# Reading a nanobody interface with an EthD domain-containing protein

The surface this nanobody covers on its target, an EthD domain-containing protein, is mostly helical, with neighbouring strands and a loop completing the site. It offers nonpolar methionine, leucine and valine side chains alongside polar glutamines and lysines. Every structure and outcome described here is computed, and none has been measured.

Target sequence: MATLLTLLYPIPAAGAATFDVDYYLNKHIPLARDAWSKYGLTKWSVVKLSPDTGYALQTIMFWDSPQSLGKAMQEAGAEVMGDLKNFSTEKPVVIQGVIAAGNMD

Starting nanobody (VHH) sequence: QVQLVEYGGGSVQAGGYLRLSCVASGSISSLYGMGWYRQAPGKERELVASIFFGILEYYADSVKGRFTISRDNAKNTVYLQMNSLKPEDTAVYYCAAWELGSPTASYWGQGTQVTVSS

Co-folded model of the target and the binder:
């Protein structure tokens, strides 16, 4: 059953380092795609969010199943999560769900 | 630094059950995952189960359907419920934790013995 993983990256407090969008898009996303594509990552998107949300950026990932996502996290997650320090001082908020309906192609 | 302490090991008959717990203390806010490995005599340490962000579970094939991992965020404790135990589950069980910004598992517990007799 297909699953959706959402990561929300908070805007850092005033005076802290900002979220490095260029690194995220040009280095981190390719790293994550390459690490996880063989584990059932099917689609993904990155959304720049309005500053008044409190979040700089949202990444949405579609996975073949919760089991595929869990395996990806276990076997390649450390490489991807180990890269966090290069673009964000803030821990992402992570939300998982099972897709109940949709028409995304 | 993070310290991990395992509890709940012991001896049971085949078909029995045990519940392991791993309590994390120290600078735990940087952890994104915790899990269990096991090592039987003469064998390599192997993954049993892991849980990431408190919600993403993964199980080794040998324990699927018999073992359940869970996390109590308020107590910073991860549990392993082991049902339908078999003699081949006999091993030292180690708690592990993964830290954000580190590409490898960063912390290990001292281990707790599980013995399943036929």
């Amino acid at each position: 059953m297909a699953t959706l993983l959402t990561l929300l990256y908070p805007i850092p407090a005033a005076g802290a380092a900002t979220f490095d969008v260029d690194y995220y898009l040009n280095k981190h996303i390719p790293l994550a795609r390459d690490a996880w594509s063989k584990y059932g990552l099917t689609k993904w998107s990155v959304v720049k969010l309005s500053p008044d949300t409190g979040y700089a950026l949202q990444t949405i990932m579609f996975w073949d199943s919760p089991q595929s996502l869990g395996k990806a996290m276990q076997e390649a997650g450390a490489e991807v999560m180990g890269d966090l320090k290069n673009f964000s001082t803030e821990k992402p908020v992570v939300i998982q769900g099972v897709i109940a309906a949709g028409n995304m192609d | 630094q993070v310290q991990l302490v395992e509890y709940g090991g012991g001896s049971v008959q085949a078909g029995g059950y045990l519940r392991l717990s791993c309590v994390a203390s120290g600078s735990i806010s940087s952890l994104y995952g915790m899990g269990w490995y096991r090592q039987a005599p003469g064998k390599e340490r192997e993954l049993v189960a892991s849980i990431f962000f408190g919600i993403l579970e993964y199980y080794a094939d040998s324990v699927k359907g018999r073992f359940t991992i869970s996390r109590d965020n308020a107590k910073n404790t991860v549990y392993l419920q082991m049902n339908s135990l078999k003699p081949e589950d006999t091993a030292v069980y180690y708690c592990a934790a993964w830290e954000l910004g580190s590409p490898t598992a960063s912390y290990w517990g001292q281990g707790t013995q599980v013995t399943v007799s036929s």

Residues are numbered sequentially along each chain, without an antibody numbering scheme, and CDR1 to CDR3 are the binder's variable loops. Each round makes substitutions in the current lead, the best binder so far, beginning with the starting design.

## Round 1: Pro103Phe

In the model, does Pro103Phe tighten or loosen the complex?

Result: It loosens the modelled complex greatly and is dropped. Pro103 in CDR3 only grazes target Ala78, Glu79 and Gly82, yet the variant has no reliable binding pose. Proline restricts the backbone, so it may shape the loop, or the larger ring may not fit.

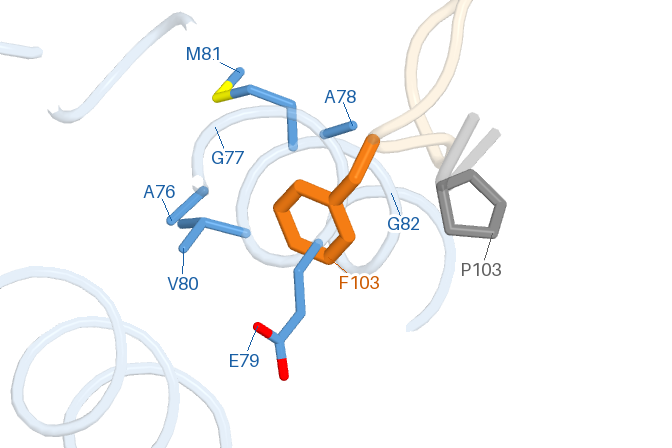
Pro103Phe overlaid on the earlier pose near target Ala78, Glu79 and Gly82, with the old side chain gray, the new one orange and target residues blue. Here and below, any dashes link polar atoms that lie close in one sampled model; some don't hold up in repeat predictions, and the text doesn't count them.

## Round 2: Leu31Gln and Tyr32Phe

Briefly, what do Leu31Gln and Tyr32Phe do to predicted binding?

Result: They impair it severely, and the lead stands. In CDR1, Leu31 brushes target Lys91 and Tyr32 rests against target Met81. The variant cannot be placed with confidence. Either the added polarity at 31 or the missing hydroxyl at 32 could be responsible.

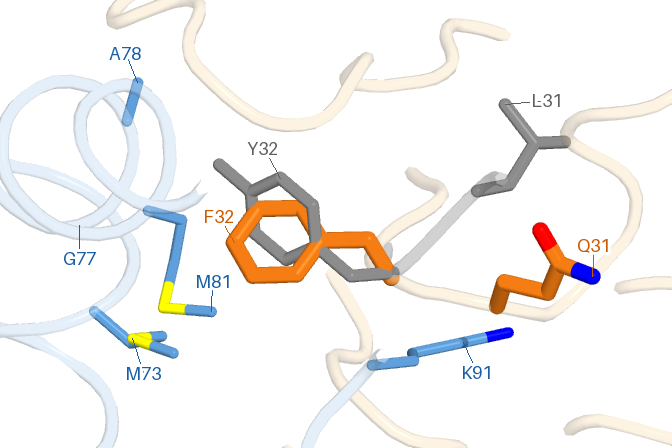
Leu31Gln and Tyr32Phe overlaid on the earlier pose near target Ala78, Met81 and Lys91.

## Round 3: Leu56Met

Would the Leu56Met variant be expected to lose grip on the target?

Result: No, its predicted grip stays about the same, so leucine remains. This CDR2 side chain keeps touching target Leu5 and Leu69 while trading Gln96 for Met73. One flexible nonpolar residue appears to stand in for another.

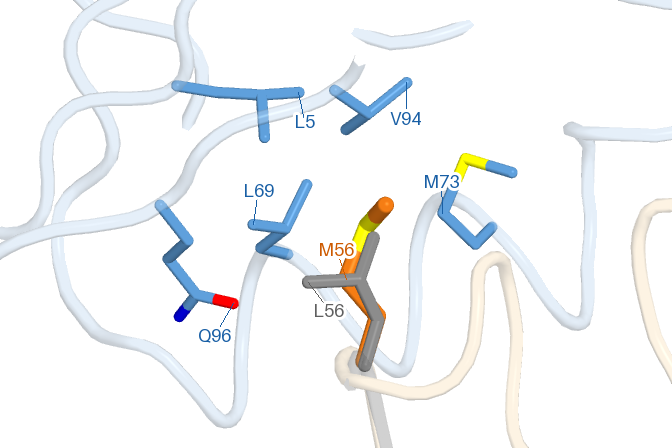
Leu56Met beside target Leu5, Leu69, Met73 and Gln96.

## Round 4: Tyr32Asn and Tyr58Arg

Do Tyr32Asn and Tyr58Arg enhance predicted affinity over the current lead?

Result: No, it is sharply diminished, and both are discarded. In the lead, Tyr32 meets target Met81, and Tyr58 in CDR2 lies across target Gly70, Lys71 and Gln74. Without these rings, no dependable pose emerges. Asparagine offers less packing surface and arginine may be repelled by the target's Lys71, but their effects cannot be separated.

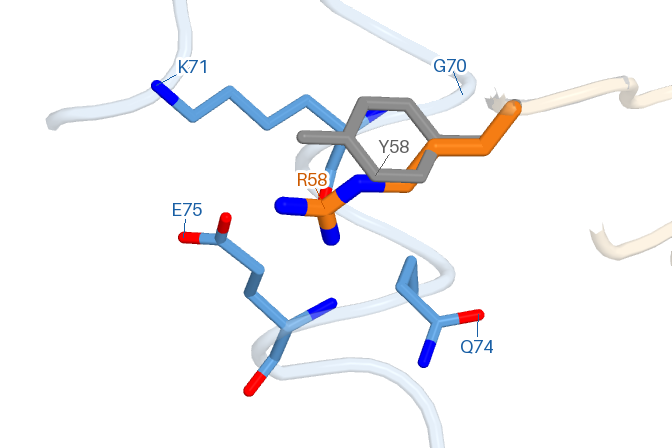
Tyr58Arg overlaid on the earlier pose near target Gly70, Lys71 and Gln74.

## Round 5: Phe53Asn

How would you characterise the computed effect of Phe53Asn?

Result: Strongly unfavourable: predicted binding suffers, and phenylalanine stays. Phe53 in CDR2 sits against target Met73, Met81 and Val94, whereas the variant finds no convincing pose. A small polar amide is probably a poor partner for this hydrophobic patch.

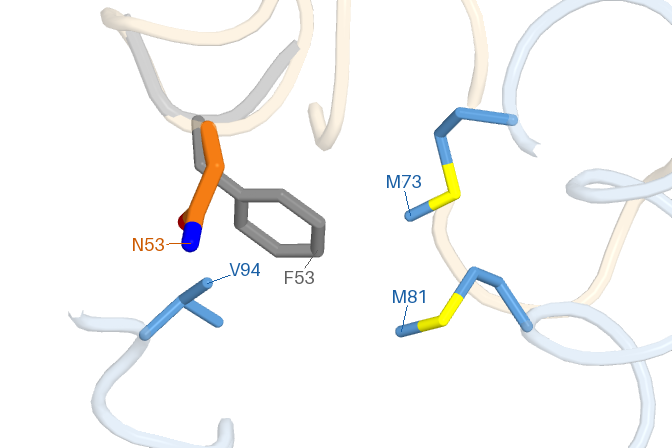
Phe53Asn overlaid on the earlier pose near target Met73, Met81 and Val94.

## Round 6: Leu100Phe

Which better describes the Leu100Phe variant: a stronger predicted binder than the current lead, or a weaker one?

Result: A stronger one in the model, and it becomes the lead. Leu100 in CDR3 contacts target Met81, Leu84 and Lys91. Phenylalanine keeps these and reaches Pro92, suggesting that its broad ring covers the patch more fully. Elsewhere, binder Trp98 gains contact with target Gln74, while binder Phe53 loses contact with target Met81.

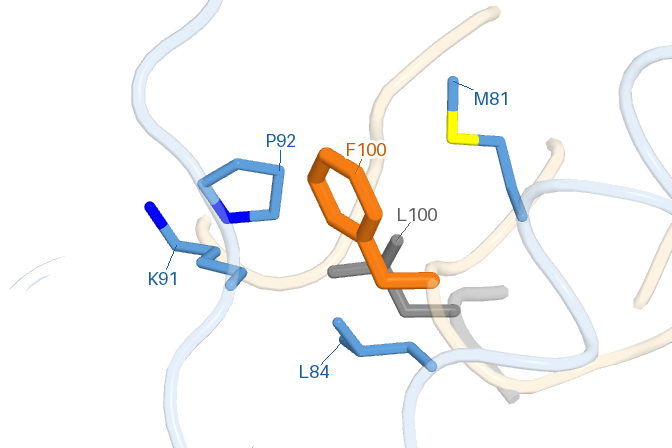
Leu100Phe beside target Met81, Leu84, Lys91 and Pro92.

## Round 7: Glu57Ser and Phe100Ile

Do Glu57Ser and Phe100Ile tighten or loosen the modelled complex?

Result: Neither; it is essentially unchanged, and the lead stands. Position 57 in CDR2 stays peripheral, skimming target Gly70 before and both Pro66 and Gly70 afterwards. Ile100 holds target Met81, Leu84 and Lys91 but loses Pro92.

Gains elsewhere may compensate. The backbone of binder Leu31 hydrogen-bonds to target Lys91, and binder Phe53 and Leu56 pick up target Met81 and Leu5, respectively.

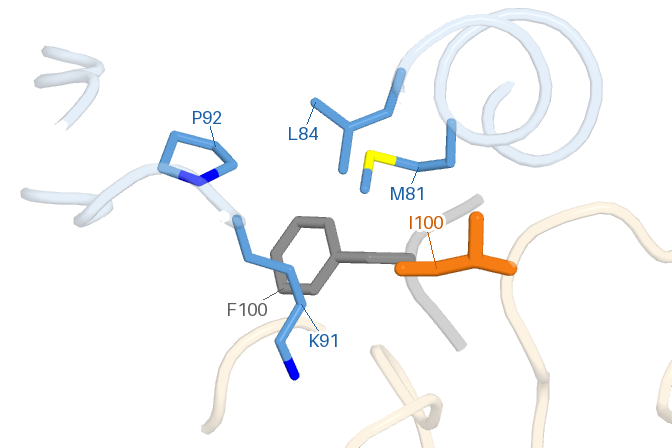
Phe100Ile beside target Met81, Leu84, Lys91 and Pro92.

## Round 8: Tyr58Lys and Phe100Leu

In short, how do Tyr58Lys and Phe100Leu affect predicted binding?

Result: They impair it badly and are dropped. The lead sets Tyr58 against target Gly70, Lys71 and Gln74, and Phe100 against the patch around target Leu84. The variant's pose is uncertain. Since Leu100 supports a defined pose in the starting design, Lys58 is the likelier cause, perhaps because it replaces a flat ring with a positive charge near target Lys71.

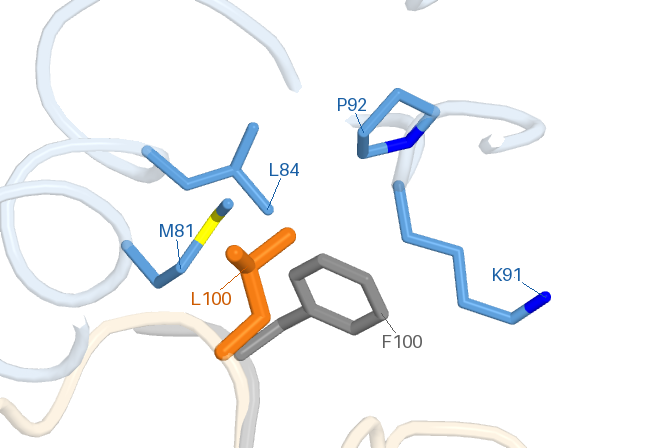
Phe100Leu overlaid on the earlier pose near target Met81, Leu84, Lys91 and Pro92.

## Round 9: Phe100Tyr

If the Phe100Tyr variant were made, would we expect it to lose grip?

Result: No, its computed grip is much the same, and Phe100 remains. Tyrosine likewise covers target Met81, Leu84, Lys91 and Pro92, and binder Phe53 regains target Met81. The added hydroxyl seems to be tolerated without offering an advantage.

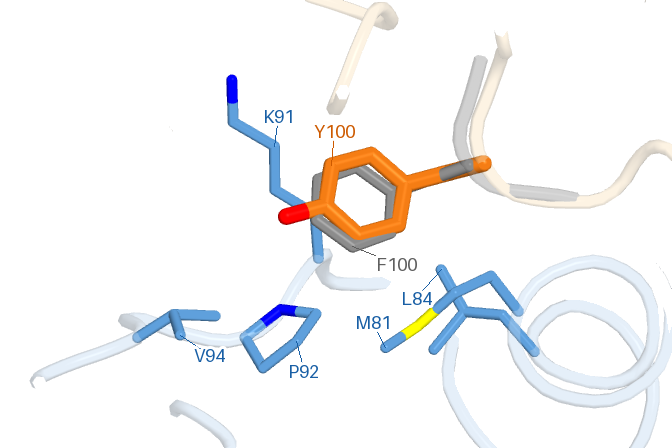
Phe100Tyr beside target Met81, Leu84, Lys91 and Pro92.

## Round 10: Phe53Val and Gly101Ser

Does the variant with Phe53Val and Gly101Ser show enhanced affinity in the model?

Result: No, predicted affinity is greatly diminished, and neither is kept. In the lead, Phe53 touches target Met73 and Val94, while Gly101 in CDR3 forms a backbone-to-backbone hydrogen bond with target Met81. The variant has no trustworthy pose. Valine may be too short, serine may disturb a backbone shape that glycine allows, or both may matter.

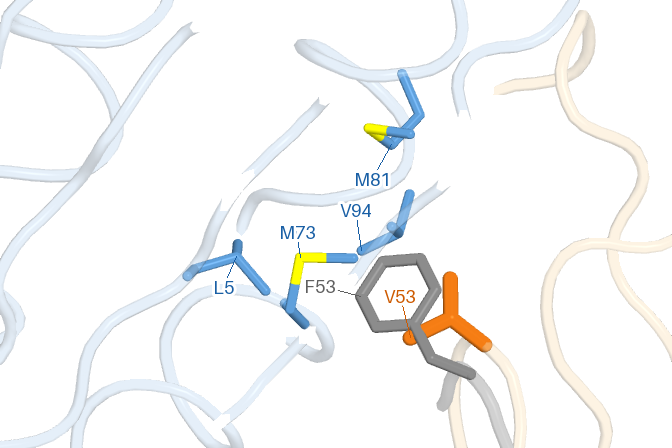
Phe53Val with target Leu5, Met73, Met81 and Val94.

## Round 11: Phe53Val and Phe100Leu

What is the predicted effect of Phe53Val with Phe100Leu?

Result: Very unfavourable: modelled binding suffers, and the lead stands. The binder loses the rings facing target Met73 and Val94 (position 53) and target Met81, Leu84, Lys91 and Pro92 (position 100), and cannot be placed reliably. This variant is simply the starting design with Val53, which suggests that a small hydrophobic side chain is insufficient there.

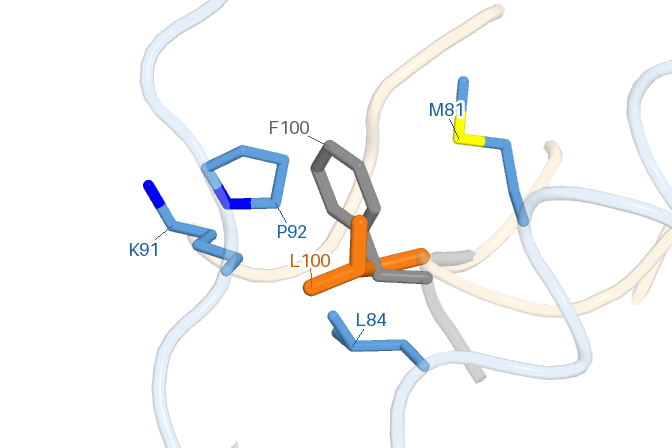
Phe100Leu overlaid on the earlier pose beside target Met81, Leu84, Lys91 and Pro92.

## Round 12: Tyr58Leu

Is the Tyr58Leu variant a stronger or a weaker predicted binder than the current lead?

Result: A weaker one in the model, so tyrosine stays. Leucine retains target Gly70 and Gln74 but loses Lys71, whose long carbon chain may lie better against a ring. Binder Phe53 also gains target Leu5, while binder Tyr32 loses target Met73.

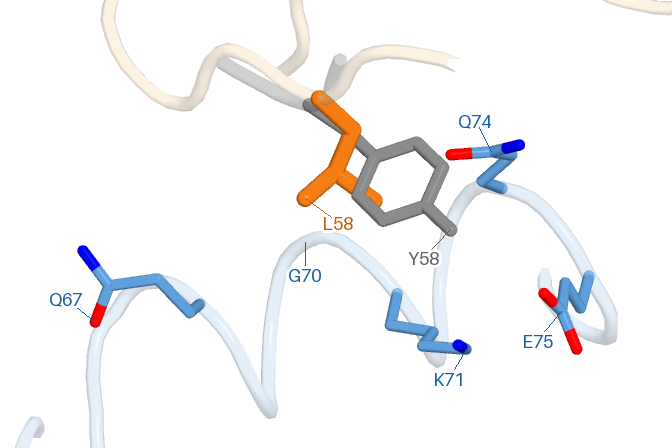
Tyr58Leu beside target Gly70, Lys71 and Gln74.

## Round 13: Leu56Ile and Ser102Tyr

In the model, do Leu56Ile and Ser102Tyr tighten or loosen the complex?

Result: They tighten the modelled complex, and both enter the lead. Leu56, by now against target Leu69 and Gly70, gives way to an isoleucine touching target Leu5, Leu69 and Met73. In CDR3, Ser102 grazes target Ala78, Met81 and Gly82, and tyrosine merely brushes Ala78 and Gly82. Binder Phe53 recovers target Met81.

Better hydrophobic packing at 56 is plausible. However, methionine reaches the same partners in round 3 without benefit, and neither of these substitutions is tested alone.

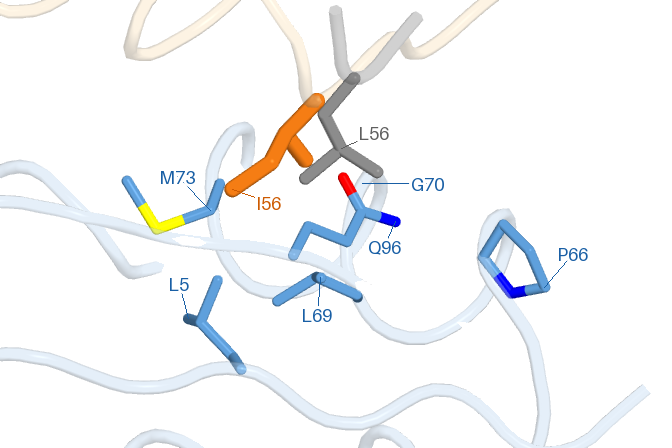
Leu56Ile beside target Leu5, Leu69, Gly70 and Met73.

## Round 14: Trp98Ser

Briefly, what does Trp98Ser do to predicted binding?

Result: It has little effect, and the lead keeps tryptophan. Trp98 in CDR3 leans on target Gln74, whereas serine makes no lasting contact. This packing appears dispensable, possibly because other binder residues also surround that glutamine.

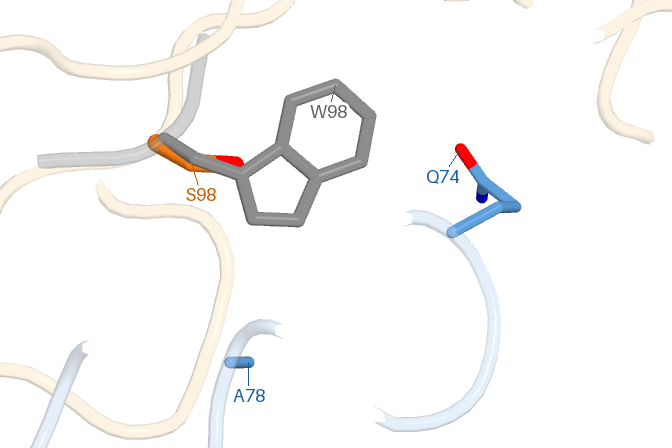
Trp98Ser near target Gln74 and Ala78.

## Round 15: Tyr102Phe

Would Tyr102Phe be expected to loosen the binder's grip?

Result: No, the predicted grip stays about level, and tyrosine remains. Either ring only skims target Ala78 and Gly82, so the hydroxyl probably contributes little.

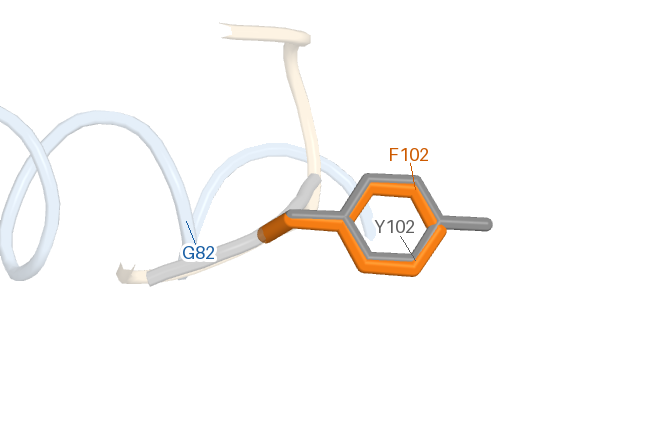
Tyr102Phe near target Gly82.

## Round 16: Ser30Thr and Ser50Gln

Do Ser30Thr and Ser50Gln enhance computed affinity over the current lead?

Result: No, it is diminished, and both are dropped. Position 30 in CDR1 just brushes target Lys91 either way. Framework Ser50 hydrogen-bonds to target Gln74, which the longer glutamine hardly touches. Binder Phe53 also loses target Met73, and binder Trp98 loses target Gln74. Crowding at 50 is a reasonable inference, although that substitution is not isolated.

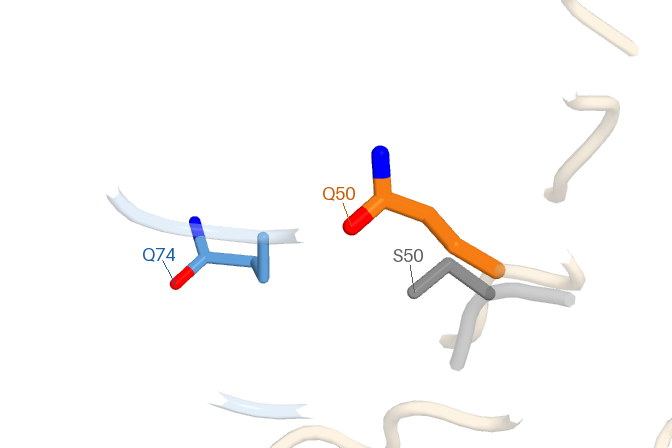
Ser50Gln beside target Gln74.

## Round 17: Tyr32Phe and Ile56Lys

How would you characterise the modelled effect of Tyr32Phe with Ile56Lys?

Result: Highly unfavourable: predicted binding suffers, and the lead stands. Tyr32 nestles against target Met73 and Met81 and hydrogen-bonds to the backbone of Ala78. Ile56 meets target Leu5, Leu69 and Met73. The variant lacks a credible pose. Losing the hydroxyl, as in round 2, or pushing a charge into a nonpolar patch could each explain this.

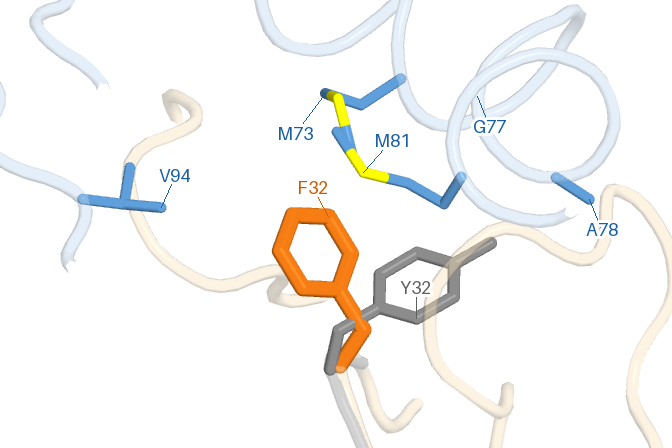
Tyr32Phe overlaid on the earlier pose near target Met73, Ala78 and Met81.

## The final design

The best design carries Leu56Ile, Leu100Phe and Ser102Tyr. It is predicted to bind far better than the start, and its interface is modelled with confidence.

Final sequence: QVQLVEYGGGSVQAGGYLRLSCVASGSISSLYGMGWYRQAPGKERELVASIFFGIIEYYADSVKGRFTISRDNAKNTVYLQMNSLKPEDTAVYYCAAWEFGYPTASYWGQGTQVTVSS

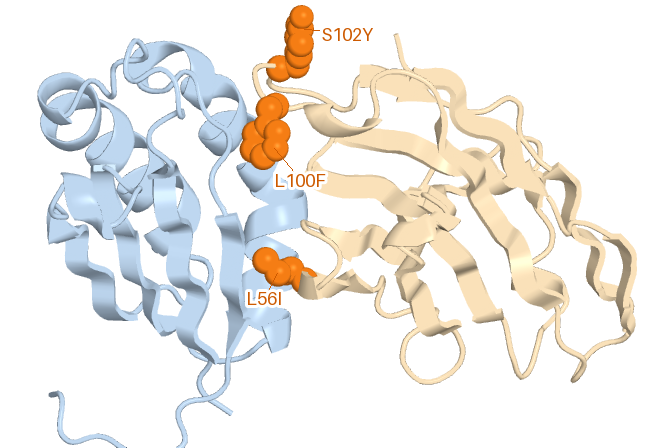
The whole final complex, with the target pale blue, the binder pale orange and side chains that differ from the start as orange spheres.

## What this target wants from a binder

The predictions favour broad hydrophobic coverage around target Met73 and Met81, supplied by binder Phe53, Tyr32 and position 100. At 100, phenylalanine outperforms leucine, while tyrosine is comparable to phenylalanine, as is isoleucine alongside Glu57Ser. Position 56 suits a nonpolar side chain facing target Leu5 and Leu69, and the best model pairs Ile56 with Tyr102.

Target Gln74 is the polar centre, hydrogen-bonded by binder Tyr37 and Ser50 and flanked by binder Leu47, Phe52 and Tyr58. The models favour keeping a small polar residue at 50 and the aromatic ring at 58. There is more freedom at 98, which accepts serine, and at 102, which accepts phenylalanine.

The predictions argue against small side chains at binder position 53, leucine or a positive charge at 58, and phenylalanine in place of Pro103. Evidence from paired substitutions also suggests caution about replacing Tyr32 or Gly101, enlarging Ser50, or putting a charge at 56.